# Fitting a minibinder to a RanBP2-type domain-containing protein

How does a small protein grip a surface where methionines, leucines and aromatic rings lie among charges and amides? It has to cover the oily groups without leaving their polar neighbours stranded. That was the problem posed by our target, a RanBP2-type domain-containing protein from Gammaproteobacteria.

The target sequence: MELVYTHENKMLVENAKNMLELAGIEPHMKNEFAQGAAGDLVPNETWPELWVLNEDFEKAQAVVKVLNEKMTGEDWTCASCHEANASTFEICWNCQTERVIK

The starting minibinder, 78 residues long: SKKKVKKILKFLKKFYKQVEKYIKEFGGENVNEKIIQRIFSVAFDLLTENLDKEEKKEIRQEIQEFIKKLKKLLKELQ

The binder had three helices. The first lay along the target helix running from Lys10 to Leu22, and the following loop met target Asn9. The second reached across to target Lys70, Met71, Asp75 and Thr88, while the third covered target Trp93.

Each trial altered the best design so far. However plausible they seem, the structures and binding effects were all computed, never measured.

## Trial 1: p.Phe15Tyr

We begin in the first helix, where binder Phe15 rested against target Asn18 and Met19. In the p.Phe15Tyr variant, predicted recognition of the target was intact. Tyrosine touched the same pair, so its hydroxyl apparently added little, and phenylalanine stayed.

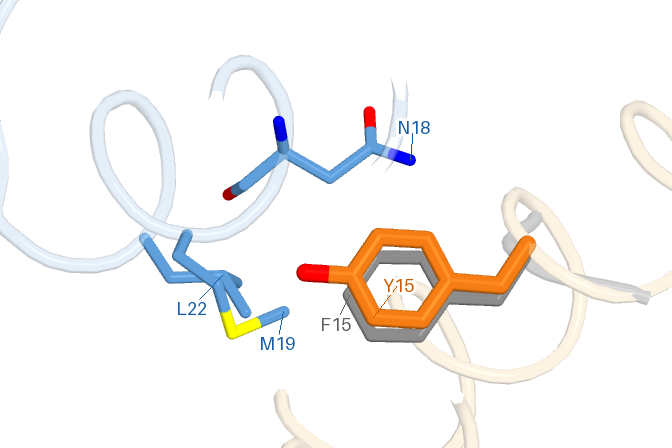
Here is p.Phe15Tyr, with the old side chain gray, the new one orange, and target Asn18, Met19 and Leu22 blue. Here and below, any dashes link polar atoms that lie close in one sampled model; the text follows the consensus of the predictions, so the two can differ.

## Trial 2: p.Asn30Leu

In the binder's loop, Asn30 hydrogen-bonded through its backbone to target Asn9. The computed effect of p.Asn30Leu on binding was strongly positive, and the change was kept. Leucine preserved that bond and also packed against Asn9, while binder Gln18 gained a hydrogen bond to target Glu14. A bond made by the backbone probably left the side chain free to supply nonpolar contact.

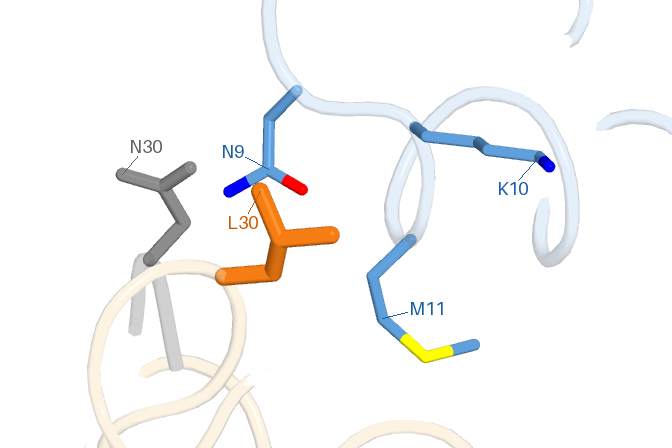
The change p.Asn30Leu, with target Asn9, Lys10 and Met11.

## Trial 3: p.Ser41Gly

Binder Ser41, in the second helix, hydrogen-bonded to target Thr88 and the backbone of Phe89, and leaned on Phe89 too. Bearing p.Ser41Gly, the binder was predicted to bind more strongly, and this became the best design so far. Glycine made only a backbone hydrogen bond to Thr88. Removing the side chain may have let the helix settle more comfortably against this target loop.

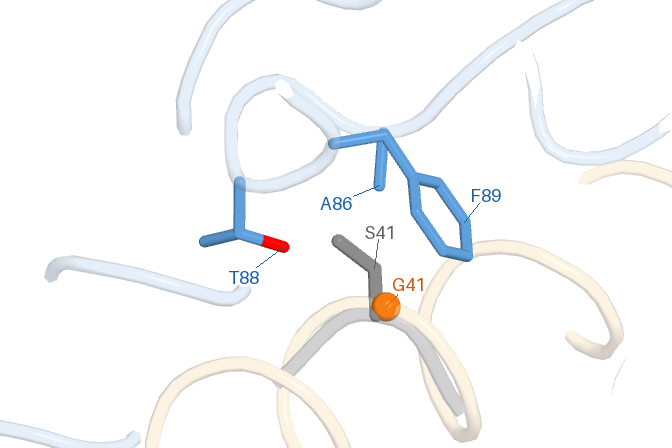
The change p.Ser41Gly, with target Ala86, Thr88 and Phe89.

## Trial 4: p.Tyr22Met

Tyr22, on the binder's first helix, covered target Lys10, Met11 and Glu14. The computed verdict on p.Tyr22Met was neutral, so tyrosine remained. Methionine still reached Lys10 and Met11, but both this position and binder Gln18 lost touch with Glu14, suggesting that those contacts were dispensable.

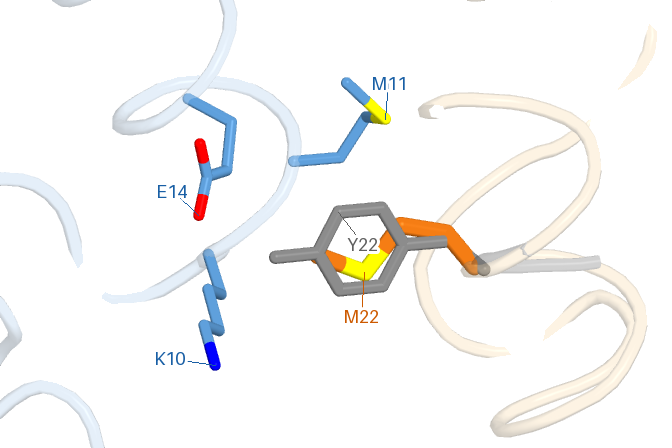
The change p.Tyr22Met, with target Lys10, Met11 and Glu14.

## Trial 5: p.Lys34Ser

By now, Lys34 in the binder's second helix only grazed target Asp75. For modelled complex formation, p.Lys34Ser made no real difference and was set aside. Serine hydrogen-bonded to Asp75 as binder Gln37 stopped doing so, perhaps an even trade.

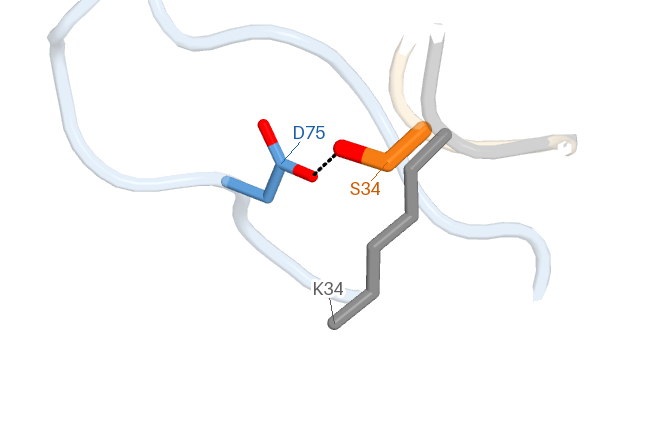
The change p.Lys34Ser, with target Asp75.

## Trial 6: p.Leu30Ile, p.Val31Ile, p.Lys34Asn and p.Gln64Asn

In the binder's loop, Leu30 touched target Asn9 and Gln35, and Val31 touched target Met11. Binder Lys34 brushed target Asp75, while third-helix Gln64 met target Trp93 and Asn94. With these four changes included, the binder was expected to underperform the best design so far, and none was kept.

Both asparagines made hydrogen bonds, and Ile31 retained Met11. However, Ile30 no longer packed against Asn9, nor Asn64 against Trp93. Lost packing may have outweighed the polar gains.

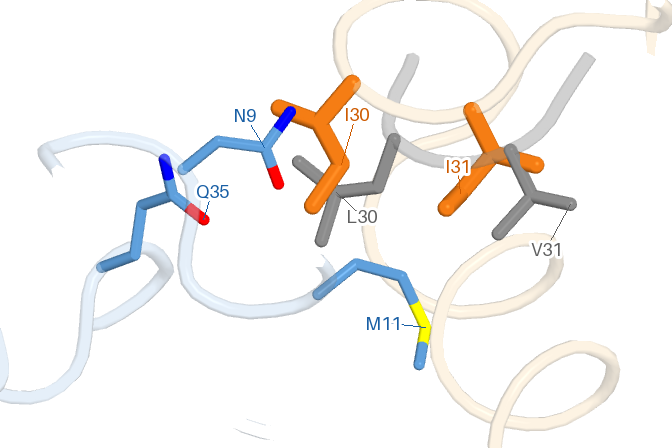
The changes p.Leu30Ile and p.Val31Ile, with target Asn9, Met11 and Gln35.

## Trial 7: p.Gln18Thr, p.Glu29Arg, p.Ile35Leu and p.Lys68Leu

Binder Gln18 hydrogen-bonded to target Glu14 and Asn18, and loop residue Glu29 touched target Ala38. Second-helix Ile35 scarcely reached target Asn9 and Leu12, while third-helix Lys68 lay on target Trp93. In the variant with all four changes, predicted recognition was better, and the set was carried forward.

Thr18 kept the Asn18 bond and packing against Glu14, Arg29 found no lasting partner, Leu35 nestled against target Met11 and Leu12, and Leu68 stayed on Trp93. Binder Lys21 also gained a salt bridge to Glu14. A better nonpolar fit was a plausible cause, though no single change could take the credit.

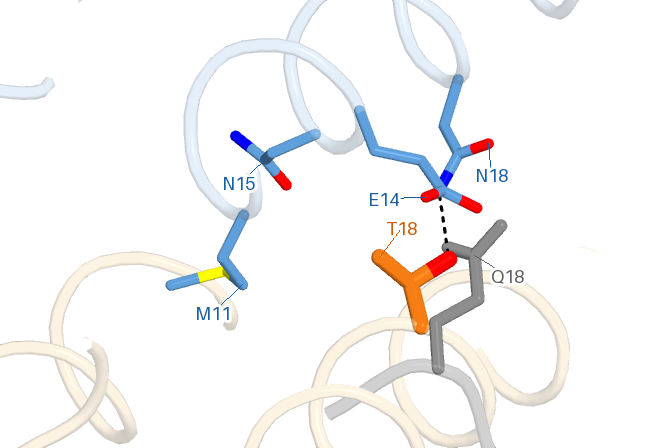
The change p.Gln18Thr, with target Met11, Glu14, Asn15 and Asn18.

## Trial 8: p.Phe11Met, p.Thr18Gln, p.Leu30Phe and p.Ile67Phe

On the binder's first helix, Phe11 met target Leu22, and Thr18 met target Glu14 and Asn18. Binder Leu30 lay against target Asn9 and Gln35, and third-helix Ile67 against target Trp93. The combined effect on predicted binding was strongly negative, and the set was dropped.

The replacements kept those partners, and Phe30 even reached target Gly36. Yet binder Lys21 lost its salt bridge, and binder Lys14 and Phe15 lost some packing. The bulky new rings may have shifted the binder, but no change was tested alone.

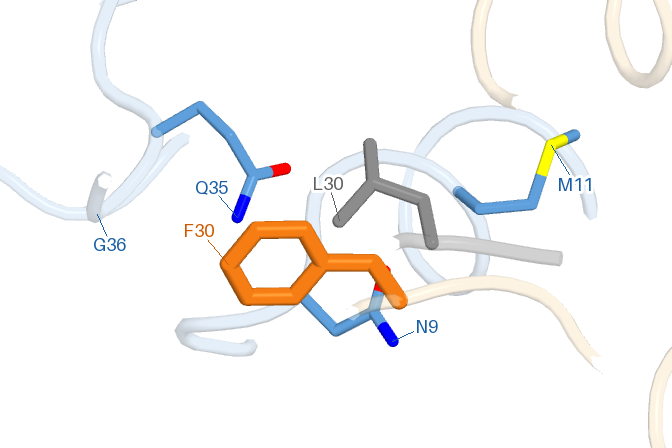
The change p.Leu30Phe, with target Asn9, Met11, Gln35 and Gly36.

## Trial 9: p.Gln64Arg

Binder Gln64 rested on target Trp93 and hydrogen-bonded to the backbone of target Asn94. Carrying p.Gln64Arg, the binder had about the same predicted affinity, so glutamine stayed. Arginine added packing and side-chain hydrogen bonding with Asn94, possibly offset by the cost of ordering a long, flexible residue.

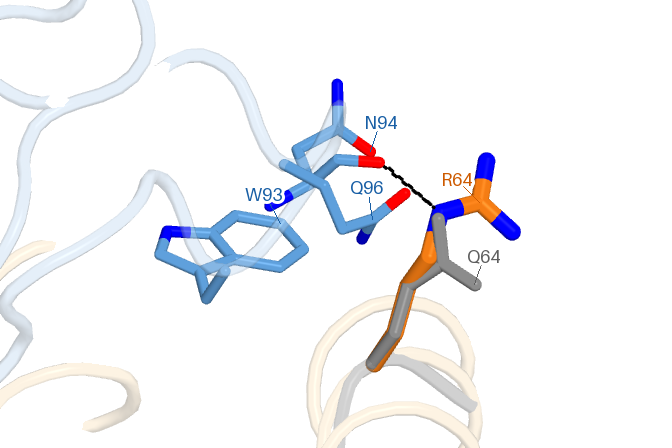
The change p.Gln64Arg, with target Trp93, Asn94 and Gln96.

## Trial 10: p.Phe26Tyr

Late in the first helix, binder Phe26 leaned on target Gln35. For p.Phe26Tyr, the modelled verdict was neutral, and the change was not adopted. Tyrosine made the same contact, presumably through the ring that both residues share.

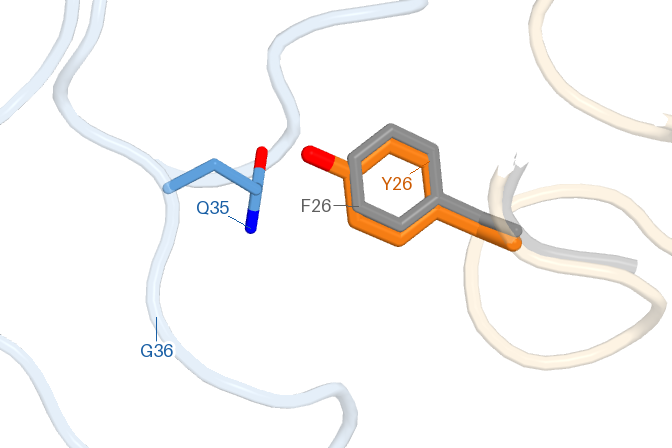
The change p.Phe26Tyr, with target Gln35 and Gly36.

## Trial 11: p.Phe11Leu, p.Val19Gln, p.Val42Pro and p.Leu46Ile

Binder Phe11 touched target Leu22, and binder Val19 skimmed target Met11. In the second helix, Val42 packed against target Lys70 and Met71, with a backbone bond to Thr88, while Leu46 spanned target Met19 and Lys70. The consequence of these changes for complex formation was a predicted loss, and all were discarded.

Leu11 and Gln19 packed against the same partners as before. Pro42 reached target Leu67 but lost the Thr88 bond, and Ile46 lost Met19. Proline, which lacks a backbone amide hydrogen and strains helices, was a reasonable but unproven suspect.

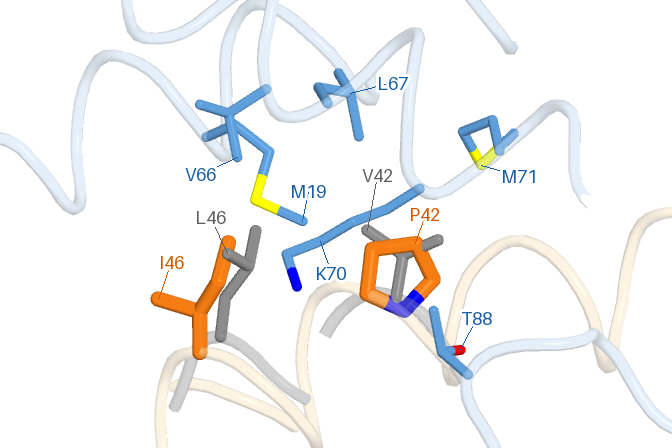
The changes p.Val42Pro and p.Leu46Ile, with target Met19, Val66, Leu67, Lys70, Met71 and Thr88.

## Trial 12: p.Lys21Glu, p.Phe26Trp, p.Leu30Ala and p.Lys71Arg

Binder Lys21 paired with target Glu14, binder Phe26 touched target Gln35, and binder Leu30 covered target Asn9 and Gln35. Third-helix Lys71 paired with target Glu83 and lay on Trp93. With all four changes present, the binder was predicted to fall far short of the best design so far, which stood.

Trp26 and Arg71 preserved the old contacts. Glu21 lost the salt bridge, and Ala30 kept only its backbone bond. Placing an acid near Glu14 and stripping the loop's packing could both have contributed.

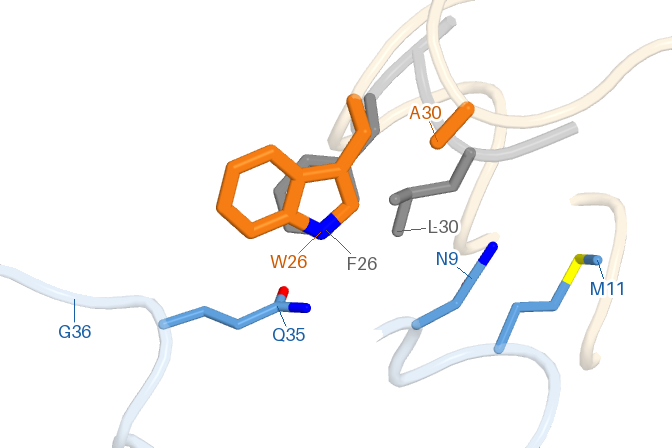
The changes p.Leu30Ala and p.Phe26Trp, with target Asn9, Met11, Gln35 and Gly36.

## Trial 13: p.Arg38Lys

Arg38, in the binder's second helix, lay against target Met71 and formed a salt bridge with target Asp75. In the p.Arg38Lys variant, modelled recognition was preserved, and arginine was retained. Lysine kept both interactions, touched target Ala86 and bonded to the backbones of target Met71 and Gly73. Either long, positive side chain seemed to serve.

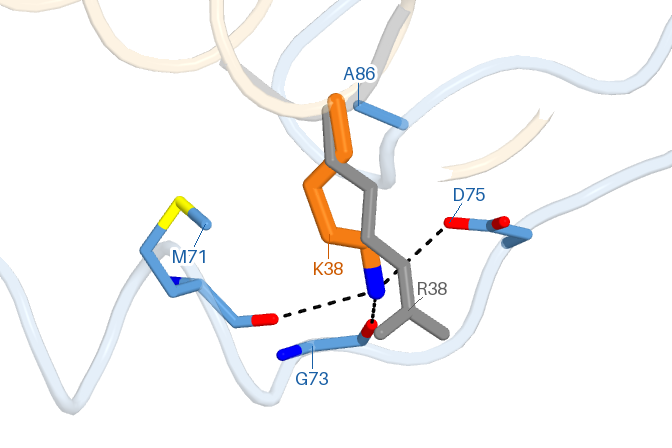
The change p.Arg38Lys, with target Met71, Gly73, Asp75 and Ala86.

## Trial 14: p.Ile39Val

Next door, binder Ile39 contacted target Met11 and Asn15. The expected effect of p.Ile39Val on binding was neutral, so isoleucine stayed. The shorter valine reached only Asn15. Other binder residues also covered Met11, which may have cushioned the loss.

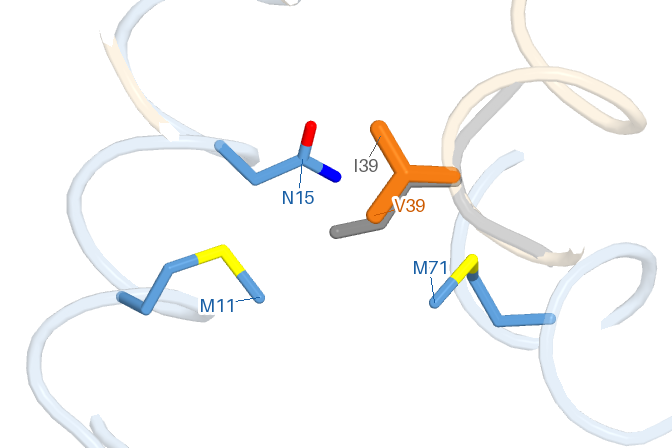
The change p.Ile39Val, with target Met11, Asn15 and Met71.

## Trial 15: p.Lys14Arg

Back on the first helix, binder Lys14 touched target Asn18 and paired with target Glu21. Bearing p.Lys14Arg, the binder was computed to bind with essentially unchanged strength, and lysine remained. Arginine gave up Asn18 but held the salt bridge, suggesting that charge mattered more than shape here.

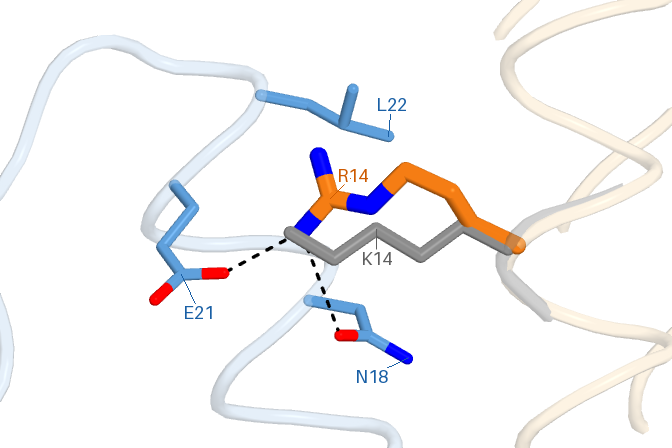
The change p.Lys14Arg, with target Asn18, Glu21 and Leu22.

## Trial 16: p.Lys14Met, p.Gln37Ile, p.Gly41Arg and p.Leu68Gly

Binder Lys14 met target Asn18 and Glu21, while second-helix Gln37 hydrogen-bonded to target Asp75 and Ala86 and touched Ala84, Asn85 and Trp93. Binder Gly41 bonded to target Thr88, and binder Leu68 covered target Trp93. For complex formation, these changes brought a large predicted loss, and none survived.

Met14 lacked the salt bridge, Ile37 touched only Ala86, and Gly68 hardly reached Trp93. Arg41 found contacts with target Lys70, Ala86 and Thr88, but binder positions 41 and 42 both lost their backbone bonds to Thr88. The damage may well have been shared.

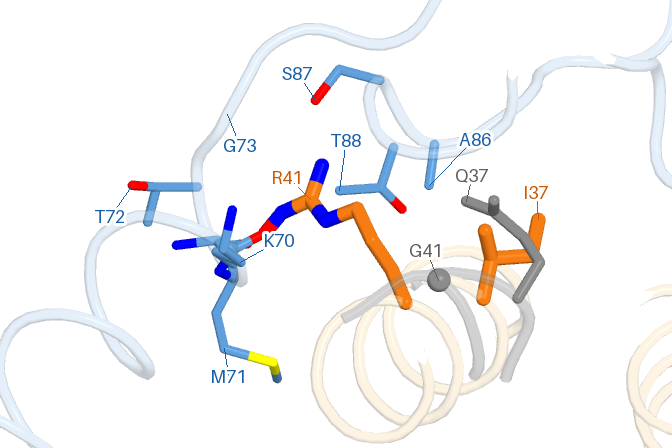
The changes p.Gly41Arg and p.Gln37Ile, with target Lys70, Met71, Thr72, Gly73, Ala86, Ser87 and Thr88.

## Trial 17: p.Lys71Pro

Binder Lys71 offered its charge to target Glu83 and packed against target Trp93. The computed verdict on p.Lys71Pro was strongly destabilizing for binding, so lysine stayed. Proline held neither partner, and distant contacts on the first helix were lost too. Both the missing side chain and a distorted third helix were plausible causes.

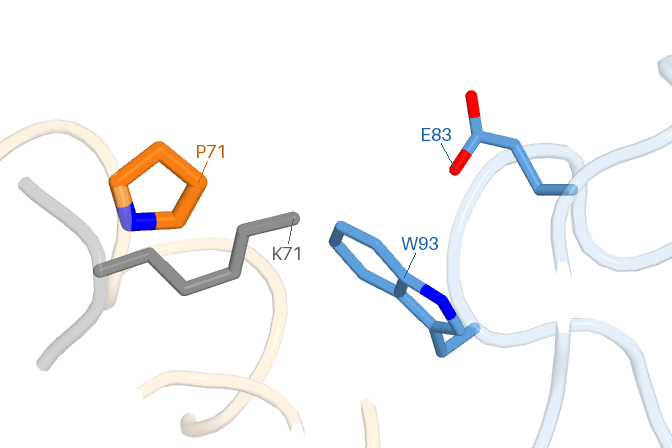
The change p.Lys71Pro, with target Glu83 and Trp93.

## What this target wants from a binder

The best design overall came from trial 7 and was predicted to bind far better than the start, with a confidently modelled interface. It carried p.Gln18Thr, p.Glu29Arg, p.Asn30Leu, p.Ile35Leu, p.Ser41Gly and p.Lys68Leu.

Its sequence: SKKKVKKILKFLKKFYKTVEKYIKEFGGRLVNEKLIQRIFGVAFDLLTENLDKEEKKEIRQEIQEFILKLKKLLKELQ

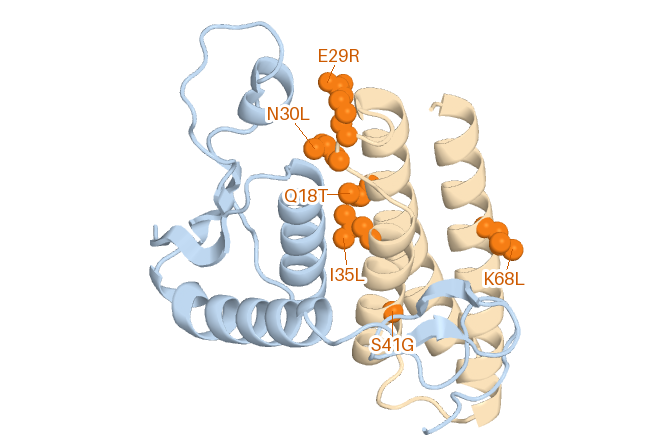
The whole final complex, with the target pale blue, the binder pale orange, and side chains that differ from the start as orange spheres.

So what did the predictions favor? The clearest preferences were leucine at binder position 30, against target Asn9 and Gln35, and glycine at 41, beside target Thr88. The favored design also supplied nonpolar cover: binder Val31, Leu35 and Ile39 around target Met11, binder Phe15 and Leu46 on target Met19, and binder Ile67 and Leu68 on target Trp93.

Positive side chains at binder positions 14, 21, 38 and 71 answered target Glu21, Glu14, Asp75 and Glu83, respectively, while binder Gln37 provided hydrogen bonds. Lysine and arginine served about equally at 14 and 38, as did phenylalanine and tyrosine at 15 and 26.

The predictions argued against proline in the contacting helices, most directly at binder position 71. More tentatively, because these changes came in groups, they disfavored bulk at 41, an acid at 21, and isoleucine, phenylalanine or alanine in place of Leu30. Extra hydrogen bonds alone brought no predicted gain, and a close fit appeared to matter more.